The starting design is a 122-residue nanobody set against CD209 antigen-like protein E from Ovalentaria, which it meets with all three CDR loops and part of its framework. All structures and effects described here come from prediction rather than measurement, and real binding may differ.

Target sequence: CDFFLFLELLCPTHWRYFKTKCYFVSTVKKNWTESRRACISEGADLVIINNHEEQSFVHGMLHKDQNAWIGLTDSLTEGVWMWVDKTPVTKSYWLPGQPNNYRGQDCGEMVQTDSGGKWNDDGCFSQQLWICEK

Starting nanobody: QVQLQESGGGLVQPGGSLRLSCSASGSISSFHALGWYRQALGKQRELVANITSKGKIFYIDSVKGRFTISRDNAKNMVYLQMNSLKPEDTAVYFCNAIMEGPEEPGLDEVYWGQGTQVTVSS

Folding the sequences together gives this model.
């Protein structure tokens, strides 16, 4: 058997490597703003998801009963969902019927479904786990 | 603190062109993102085009290939070149800037201009 040695990028303890980035899932809950601040304090930010591979990896970091904040909000410009890097959403994974955008400013979270991970909009002051990337 | 002022709106025939300008009182090179939004009568404000400090550009599908966002950091200007205008492009157009708030990381602040009317009449 031939084995290929994979050069692994060093991630901090409790962070997981995926495609040149490090990811962290919190063990405590905070609102969206404080969750973002926690990521920034580690030199990271809330996770951005641009493609299916990232969606699958990030969803796979969560247990079946866990939801978590991702780096998505419409609180800066009502009705316009943006990532924390200020790019609008292009590829999306919303639950059917979401986002509904009818009550003001909401934040995006990864939730569990029978068919895998999806995004849900929730009030930004709700307490959730969060996911950082750096 | 930061003030934004749009200009260049007006009345134009279908197929025509307009160039919107937005002047800023602070340096636009310090913003995270600059953008153009529009609001037609009776509708919600929608994003039209966005450019980030790292140079990523986004357009909504209905304007791709017709509109171009650009900026001139030396002049503190952001532009929207609008070509091949259609009646459905009629709206008030707003300039927008997003920057990190002065007190804490992760607290973004949003600044808006007053808007400029674009009317495409058939």
């Amino acid at each position: 058997c031939d084995f290929f040695l994979f050069l692994e990028l060093l991630c901090p303890t409790h962070w997981r490597y995926f495609k040149t980035k490090c990811y962290f899932v919190s063990t405590v809950k905070k609102n969206w703003t404080e969750s973002r601040r926690a990521c920034i304090s580690e030199g990271a930010d809330l996770v951005i998801i641009n493609n299916h591979e990232e969606q699958s990896f990030v969803h796979g970091m969560l247990h079946k009963d866990q939801n978590a904040w991702i780096g998505l909000t419409d609180s800066l410009t009502e009705g316009v969902w943006m990532w924390v890097d200020k790019t609008p959403v292009t590829k999306s994974y919303w639950l059917p019927g979401q986002p509904n955008n009818y009550r003001g400013q909401d934040c995006g979270e990864m939730v569990q479904t029978d068919s895998g991970g999806k995004w849900n909009d929730d009030g930004c002051f709700s307490q959730q786990l969060w996911i950082c990337e750096k | 603190q930061v003030q934004l002022q749009e200009s260049g709106g007006g009345l134009v025939q279908p197929g025509g062109s307009l160039r919107l300008s937005c002047s800023a009182s602070g340096s636009i090179s310090s913003f995270h993102a600059l953008g153009w939004y529009r609001q037609a009568l009776g509708k919600q404000r929608e994003l039209v085009a966005n450019i980030t400090s790292k140079g990523k550009i986004f357009y909504i599908d209905s304007v791709k290939g017709r509109f171009t966002i650009s900026r001139d950091n030396a002049k503190n200007m952001v532009y929207l070149q609008m070509n091949s205008l259609k009646p459905e492009d009629t709206a008030v157009y707003f300039c927008n800037a997003i920057m990190e708030g002065p007190e804490e990381p992760g607290l973004d602040e949003v600044y808006w201009g007053q808007g400029t009317q674009v009317t495409v009449s058939s």

Residues are numbered sequentially along each chain, not by an antibody scheme. The nanobody surrounds target Lys86: His32, Ala33, Thr52 and Ile98 lie against it, Asn50 hydrogen-bonds to its backbone, and Asp108 forms salt bridges with both it and target Arg36. Binder Glu104 pairs with target Arg37, and binder Lys56 with target Asp85. From the framework, Tyr37 and Trp112 rest on target Thr77. Each variant is made from the best nanobody so far, called the parent.

With T52S+L107M+D108G, predicted binding is far weaker, and no reliable pose emerges. In the parent, CDR2 Thr52 touches target Lys86, while CDR3 Leu107 only grazes target Thr33. Glycine at 108 removes the carboxylate that links two positive target residues, a plausible cause, although the three mutations cannot be separated.

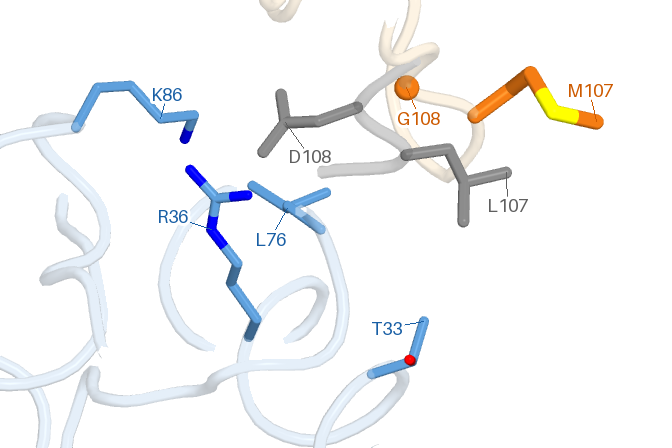
D108G and L107M on the parent's pose near target Thr33, Arg36, Leu76 and Lys86, with old side chains gray, new ones orange and target residues blue. The close-ups each come from a single predicted structure, whose polar contacts are dashed; a bond that most other predictions lack is treated as absent in the text.

E104D, in CDR3, leaves the modelled interaction about the same. Aspartate is one methylene shorter than glutamate but still reaches target Arg37, and binder Leu107 settles against target Thr33. Either acid appears to serve, and the parent is kept.

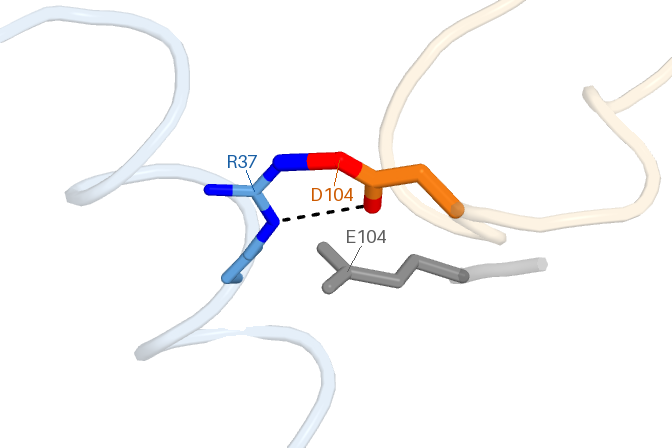
E104D beside target Arg37.

The variant K56N+I98V+P105Q is predicted to bind far worse and cannot be placed with confidence. Asparagine lacks the charge that pairs Lys56 with target Asp85, and valine offers less surface to target Leu76 and Lys86. Pro105 hardly meets the target, but its ring may restrain CDR3. Any of these losses could matter.

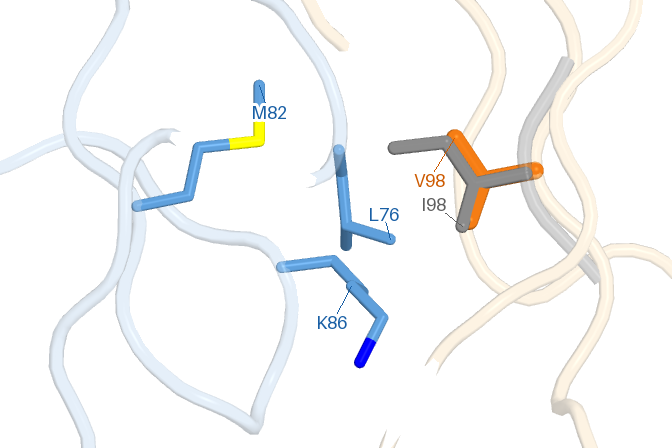
I98V on the parent's pose, with target Leu76, Met82 and Lys86.

F58L alone is computed to be strongly unfavorable. The parent's CDR2 phenylalanine lies against target Pro88 and Thr90, and with leucine no convincing complex forms. Aromatic rings stack well on proline, so this site probably needs a broad, flat face as well as hydrophobicity.

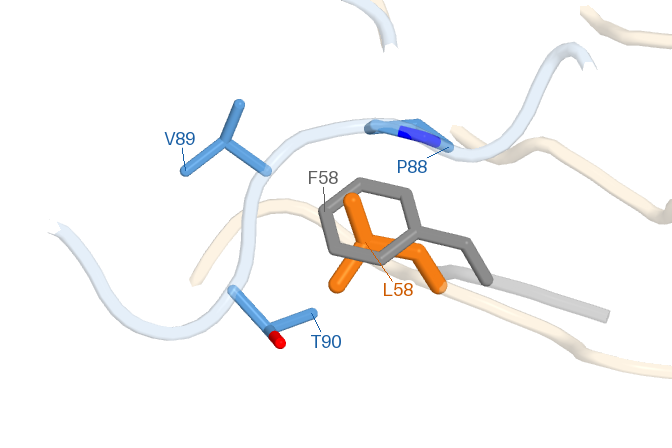
F58L beside target Pro88, Val89 and Thr90.

P105W+D108Y is expected to hurt greatly, leaving the binding pose uncertain. Tyrosine cannot reproduce the salt bridges from Asp108 to target Arg36 and Lys86, and tryptophan puts a bulky group where proline only brushed target Arg37 and Ile40. Lost charge, crowding or both may be responsible.

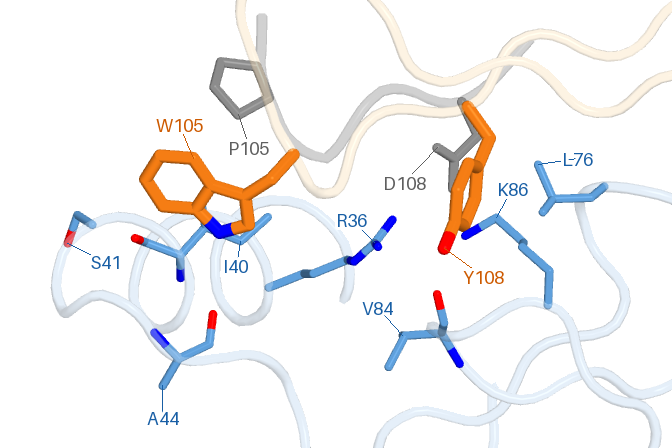
D108Y and P105W on the parent's pose, with target residues including Arg36, Ile40, Leu76 and Lys86.

For A33G+N50G+F58W, the modelled interaction gets much weaker, with no dependable pose. The glycines strip side chains from two residues that hold target Lys86 and may loosen CDR1 and CDR2, while tryptophan enlarges the ring facing target Pro88. This variant alone cannot say which is costly.

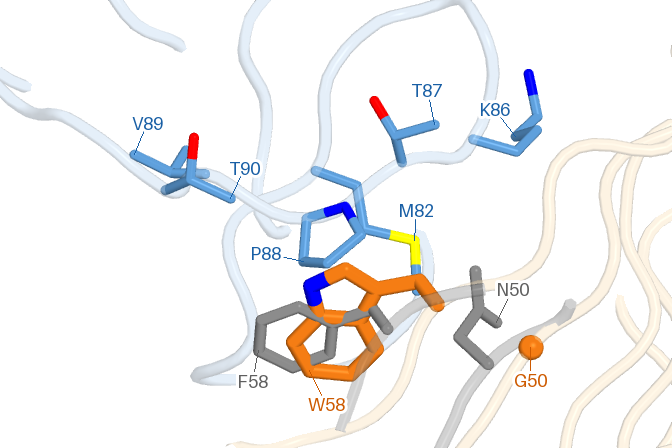
F58W and N50G, with target residues including Met82, Lys86 and Pro88.

Combining F58Y+P105R+D108N makes predicted binding far weaker, and the nanobody again finds no clear placement. Tyrosine keeps an aromatic ring at 58. Asparagine keeps the size of Asp108 without its charge, and Arg105 adds a positive group near target Arg36 and Arg37. A poorer electrostatic match is a reasonable, though unisolated, explanation.

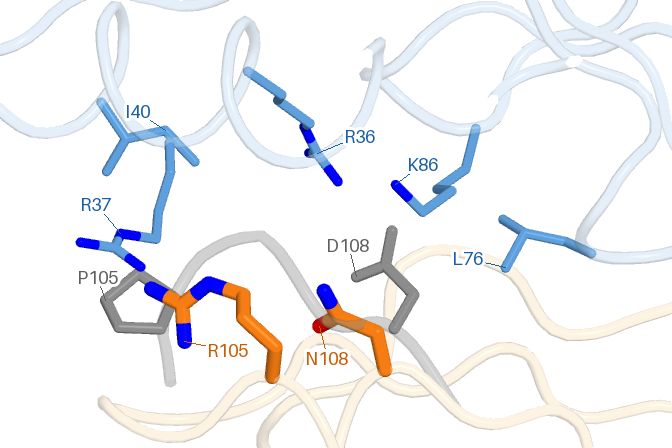
D108N and P105R on the parent's pose, with target Arg36, Arg37, Ile40, Leu76 and Lys86.

N96Q, at the base of CDR3, is computed to be favorable. Asparagine scarcely reaches target Thr77, whereas glutamine carries the same amide one methylene farther and hydrogen-bonds to it. The extra reach probably explains the gain, and this variant becomes the parent.

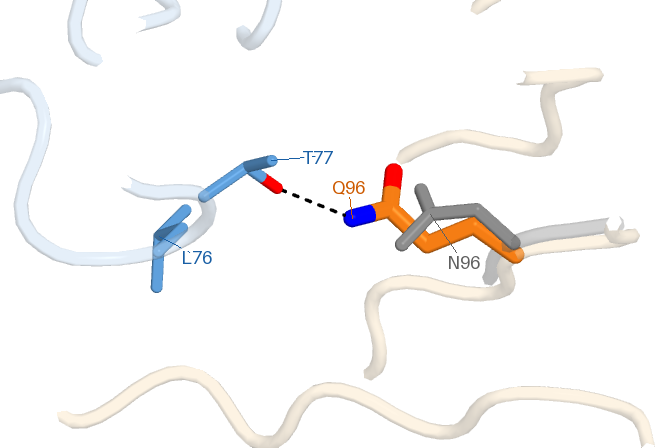
N96Q beside target Leu76 and Thr77.

G106L+D108H is predicted to bind much worse than this new parent. Leu106 leans on target Arg36 and Arg37 in place of glycine's backbone hydrogen bond to Arg36. His108 hydrogen-bonds to target Lys86 but makes neither salt bridge, and binder Ile98 and Val110 come away from target Leu76. Binder Glu100 picks up a salt bridge with target Arg36, apparently too little to compensate.

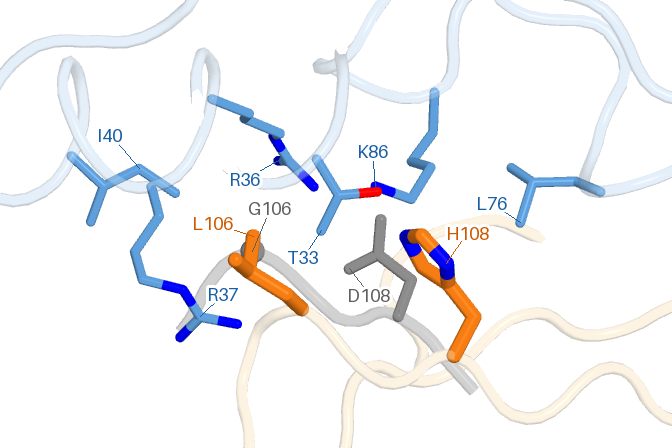
D108H and G106L, with target residues including Arg36, Arg37, Leu76 and Lys86.

The charge reversal E100R is expected to hurt. Neither side chain at this CDR3 position holds a steady contact with the target, yet binder Glu104 loses its salt bridge to target Arg37, and binder Gly106 its hydrogen bond to target Arg36. The effect seems indirect, perhaps a shift in this parent's loop.

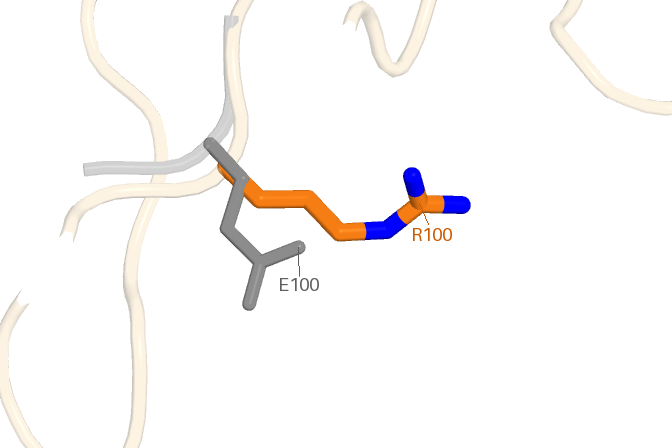
E100R, with no target residue near enough to be drawn.

With H32V+Q96N+P105F, the modelled interaction gets far weaker. Val32 still touches target Lys86, but the return to Asn96 gives up the hydrogen bond to target Thr77. The Phe105 backbone bonds to target Arg37, while binder Glu104 and Gly106 lose their links to the two target arginines. Both the reversion and a rearranged CDR3 may contribute.

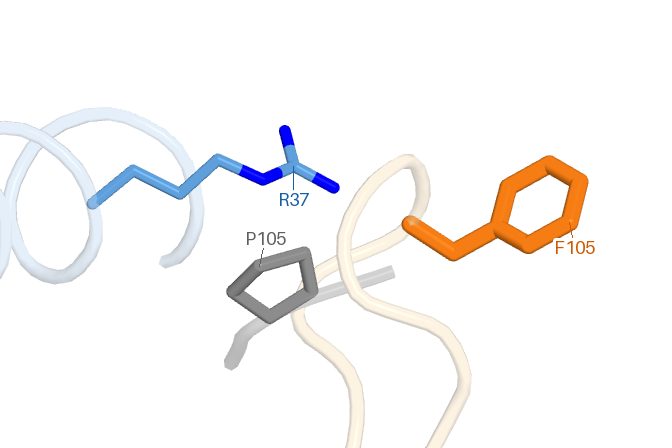
P105F beside target Arg37, with the parent laid onto the variant's pose.

F58W+D108E is predicted to bind better and becomes the parent. Trp58 covers target Pro88, though the contact with target Thr90 goes. Glu108 keeps the salt bridges to target Arg36 and Lys86 and still lies against Leu76. Both mutations preserve the chemistry of their sites, but the contacts do not reveal which brings the gain. Tryptophan's acceptance here suggests that the glycines were the trouble in A33G+N50G+F58W.

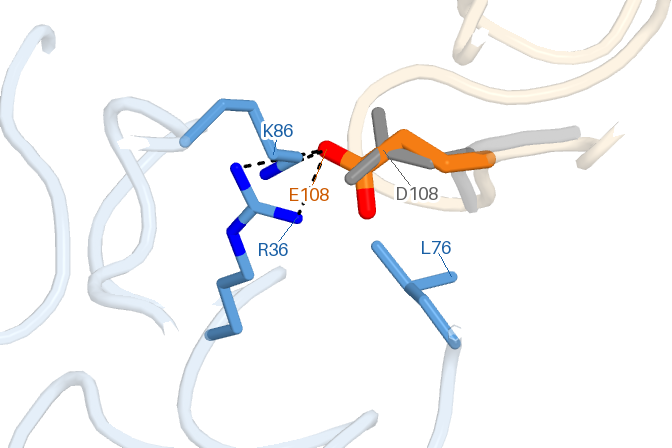
D108E among target Arg36, Leu76 and Lys86.

A33V+G106L is computed to be highly unfavorable and yields no trustworthy pose. Branched valine may crowd target Lys86 where alanine fitted, and leucine may disturb the loop beside target Arg36. Leu106 has now appeared in two much weaker variants, though never alone.

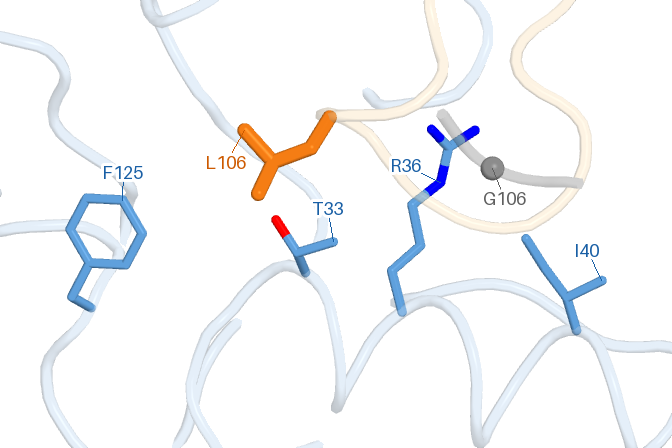
G106L on the parent's pose, with target Thr33, Arg36, Ile40 and Phe125.

Predicted binding is essentially unchanged by L107M, which is not kept. Leucine skims target Thr33 and Arg37, methionine skims only Arg37, and binder Thr52 slips off target Lys86. Position 107 seems too peripheral for this hydrophobic exchange to matter, which points to the other mutations in T52S+L107M+D108G.

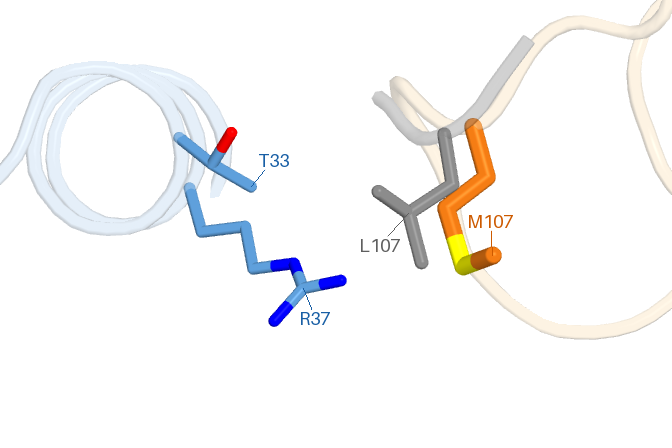
L107M beside target Thr33 and Arg37.

H32V+E104D+G106A is expected to help, and all three mutations pass into the parent. Val32, like the histidine it replaces, only brushes target Lys86, and Asp104 keeps the salt bridge to target Arg37. Ala106 trades a backbone hydrogen bond for packing against target Arg36 and Arg37, while binder Leu107 closes on target Thr33. A methyl group may suit the arginines' aliphatic stems, but no variant tests it alone.

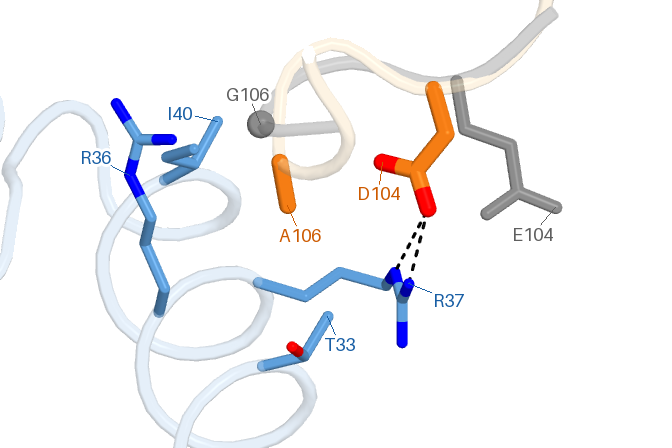
G106A and E104D, with target Thr33, Arg36, Arg37 and Ile40.

E100R+L107V is computed to be roughly neutral, so the parent stands. Arg100 again has no lasting target contact. The shorter Val107 eases away from target Thr33, while binder Pro105 meets target Ile40. This time the salt bridge to target Arg37 survives, suggesting that the earlier cost of E100R depends on the surrounding loop.

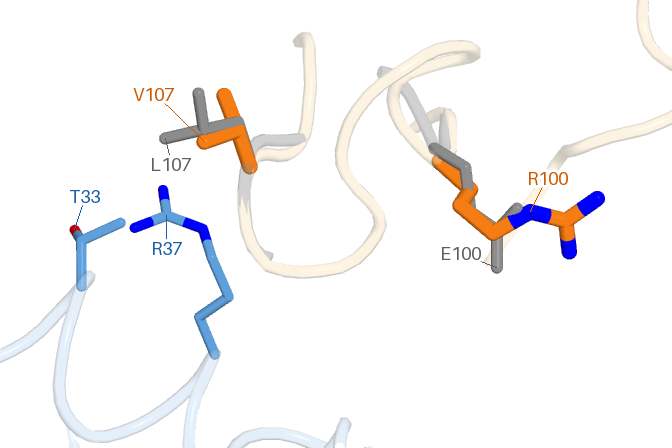
L107V and E100R, with target Thr33 and Arg37.

After M99R+V110P, the modelled interaction is about as strong as before, and neither mutation is retained. Position 99 makes no steady target contact with either side chain, and proline takes over valine's nonpolar contact with target Leu76. Binder Tyr37 gains a hydrogen bond to target Thr77 without evident benefit.

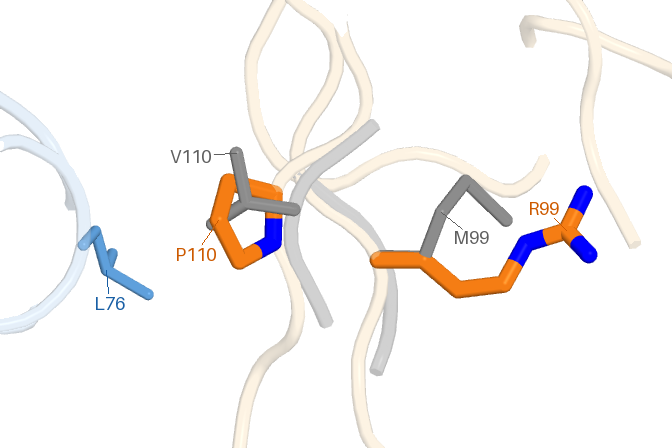
V110P and M99R, with target Leu76.

The best design overall carries H32V+F58W+N96Q+E104D+G106A+D108E. It is predicted to bind far better than the starting nanobody, and its interface is modelled with confidence.

Final nanobody: QVQLQESGGGLVQPGGSLRLSCSASGSISSFVALGWYRQALGKQRELVANITSKGKIWYIDSVKGRFTISRDNAKNMVYLQMNSLKPEDTAVYFCQAIMEGPEDPALEEVYWGQGTQVTVSS

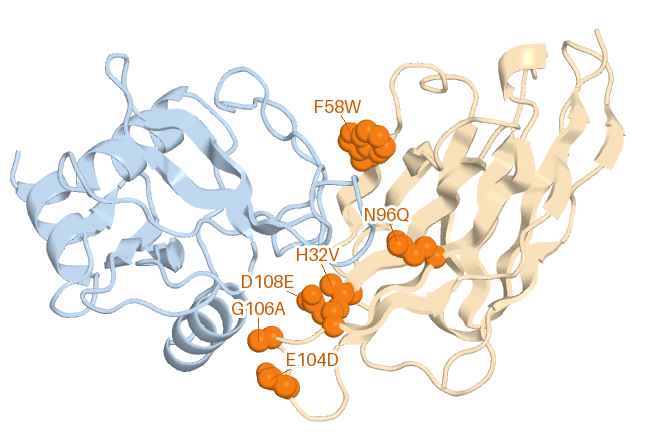
The final complex, with the target pale blue, the nanobody pale orange and side chains that differ from the start as orange spheres.

Against this target, the predictions favor a binder that answers the basic residues with acids: aspartate or glutamate at 108 between target Arg36 and Lys86, and either acid at 104 facing target Arg37. They favor tryptophan or phenylalanine at 58 over target Pro88, glutamine at 96 to reach target Thr77, and a small residue such as alanine at 106. The best model also keeps binder Ala33, Asn50 and Thr52 around target Lys86, nonpolar side chains at 98 and 110 against target Leu76, and framework Tyr37 and Trp112 on target Thr77. Binder positions 32, 99 and 107 appear more tolerant.

The clearest thing to avoid is losing the aromatic ring at 58, and arginine at 100 brings no predicted benefit. Removing the charge at 108, replacing Pro105 or Ala33, and putting leucine at 106 each accompany much weaker predicted binding wherever they are tried, although always alongside other mutations.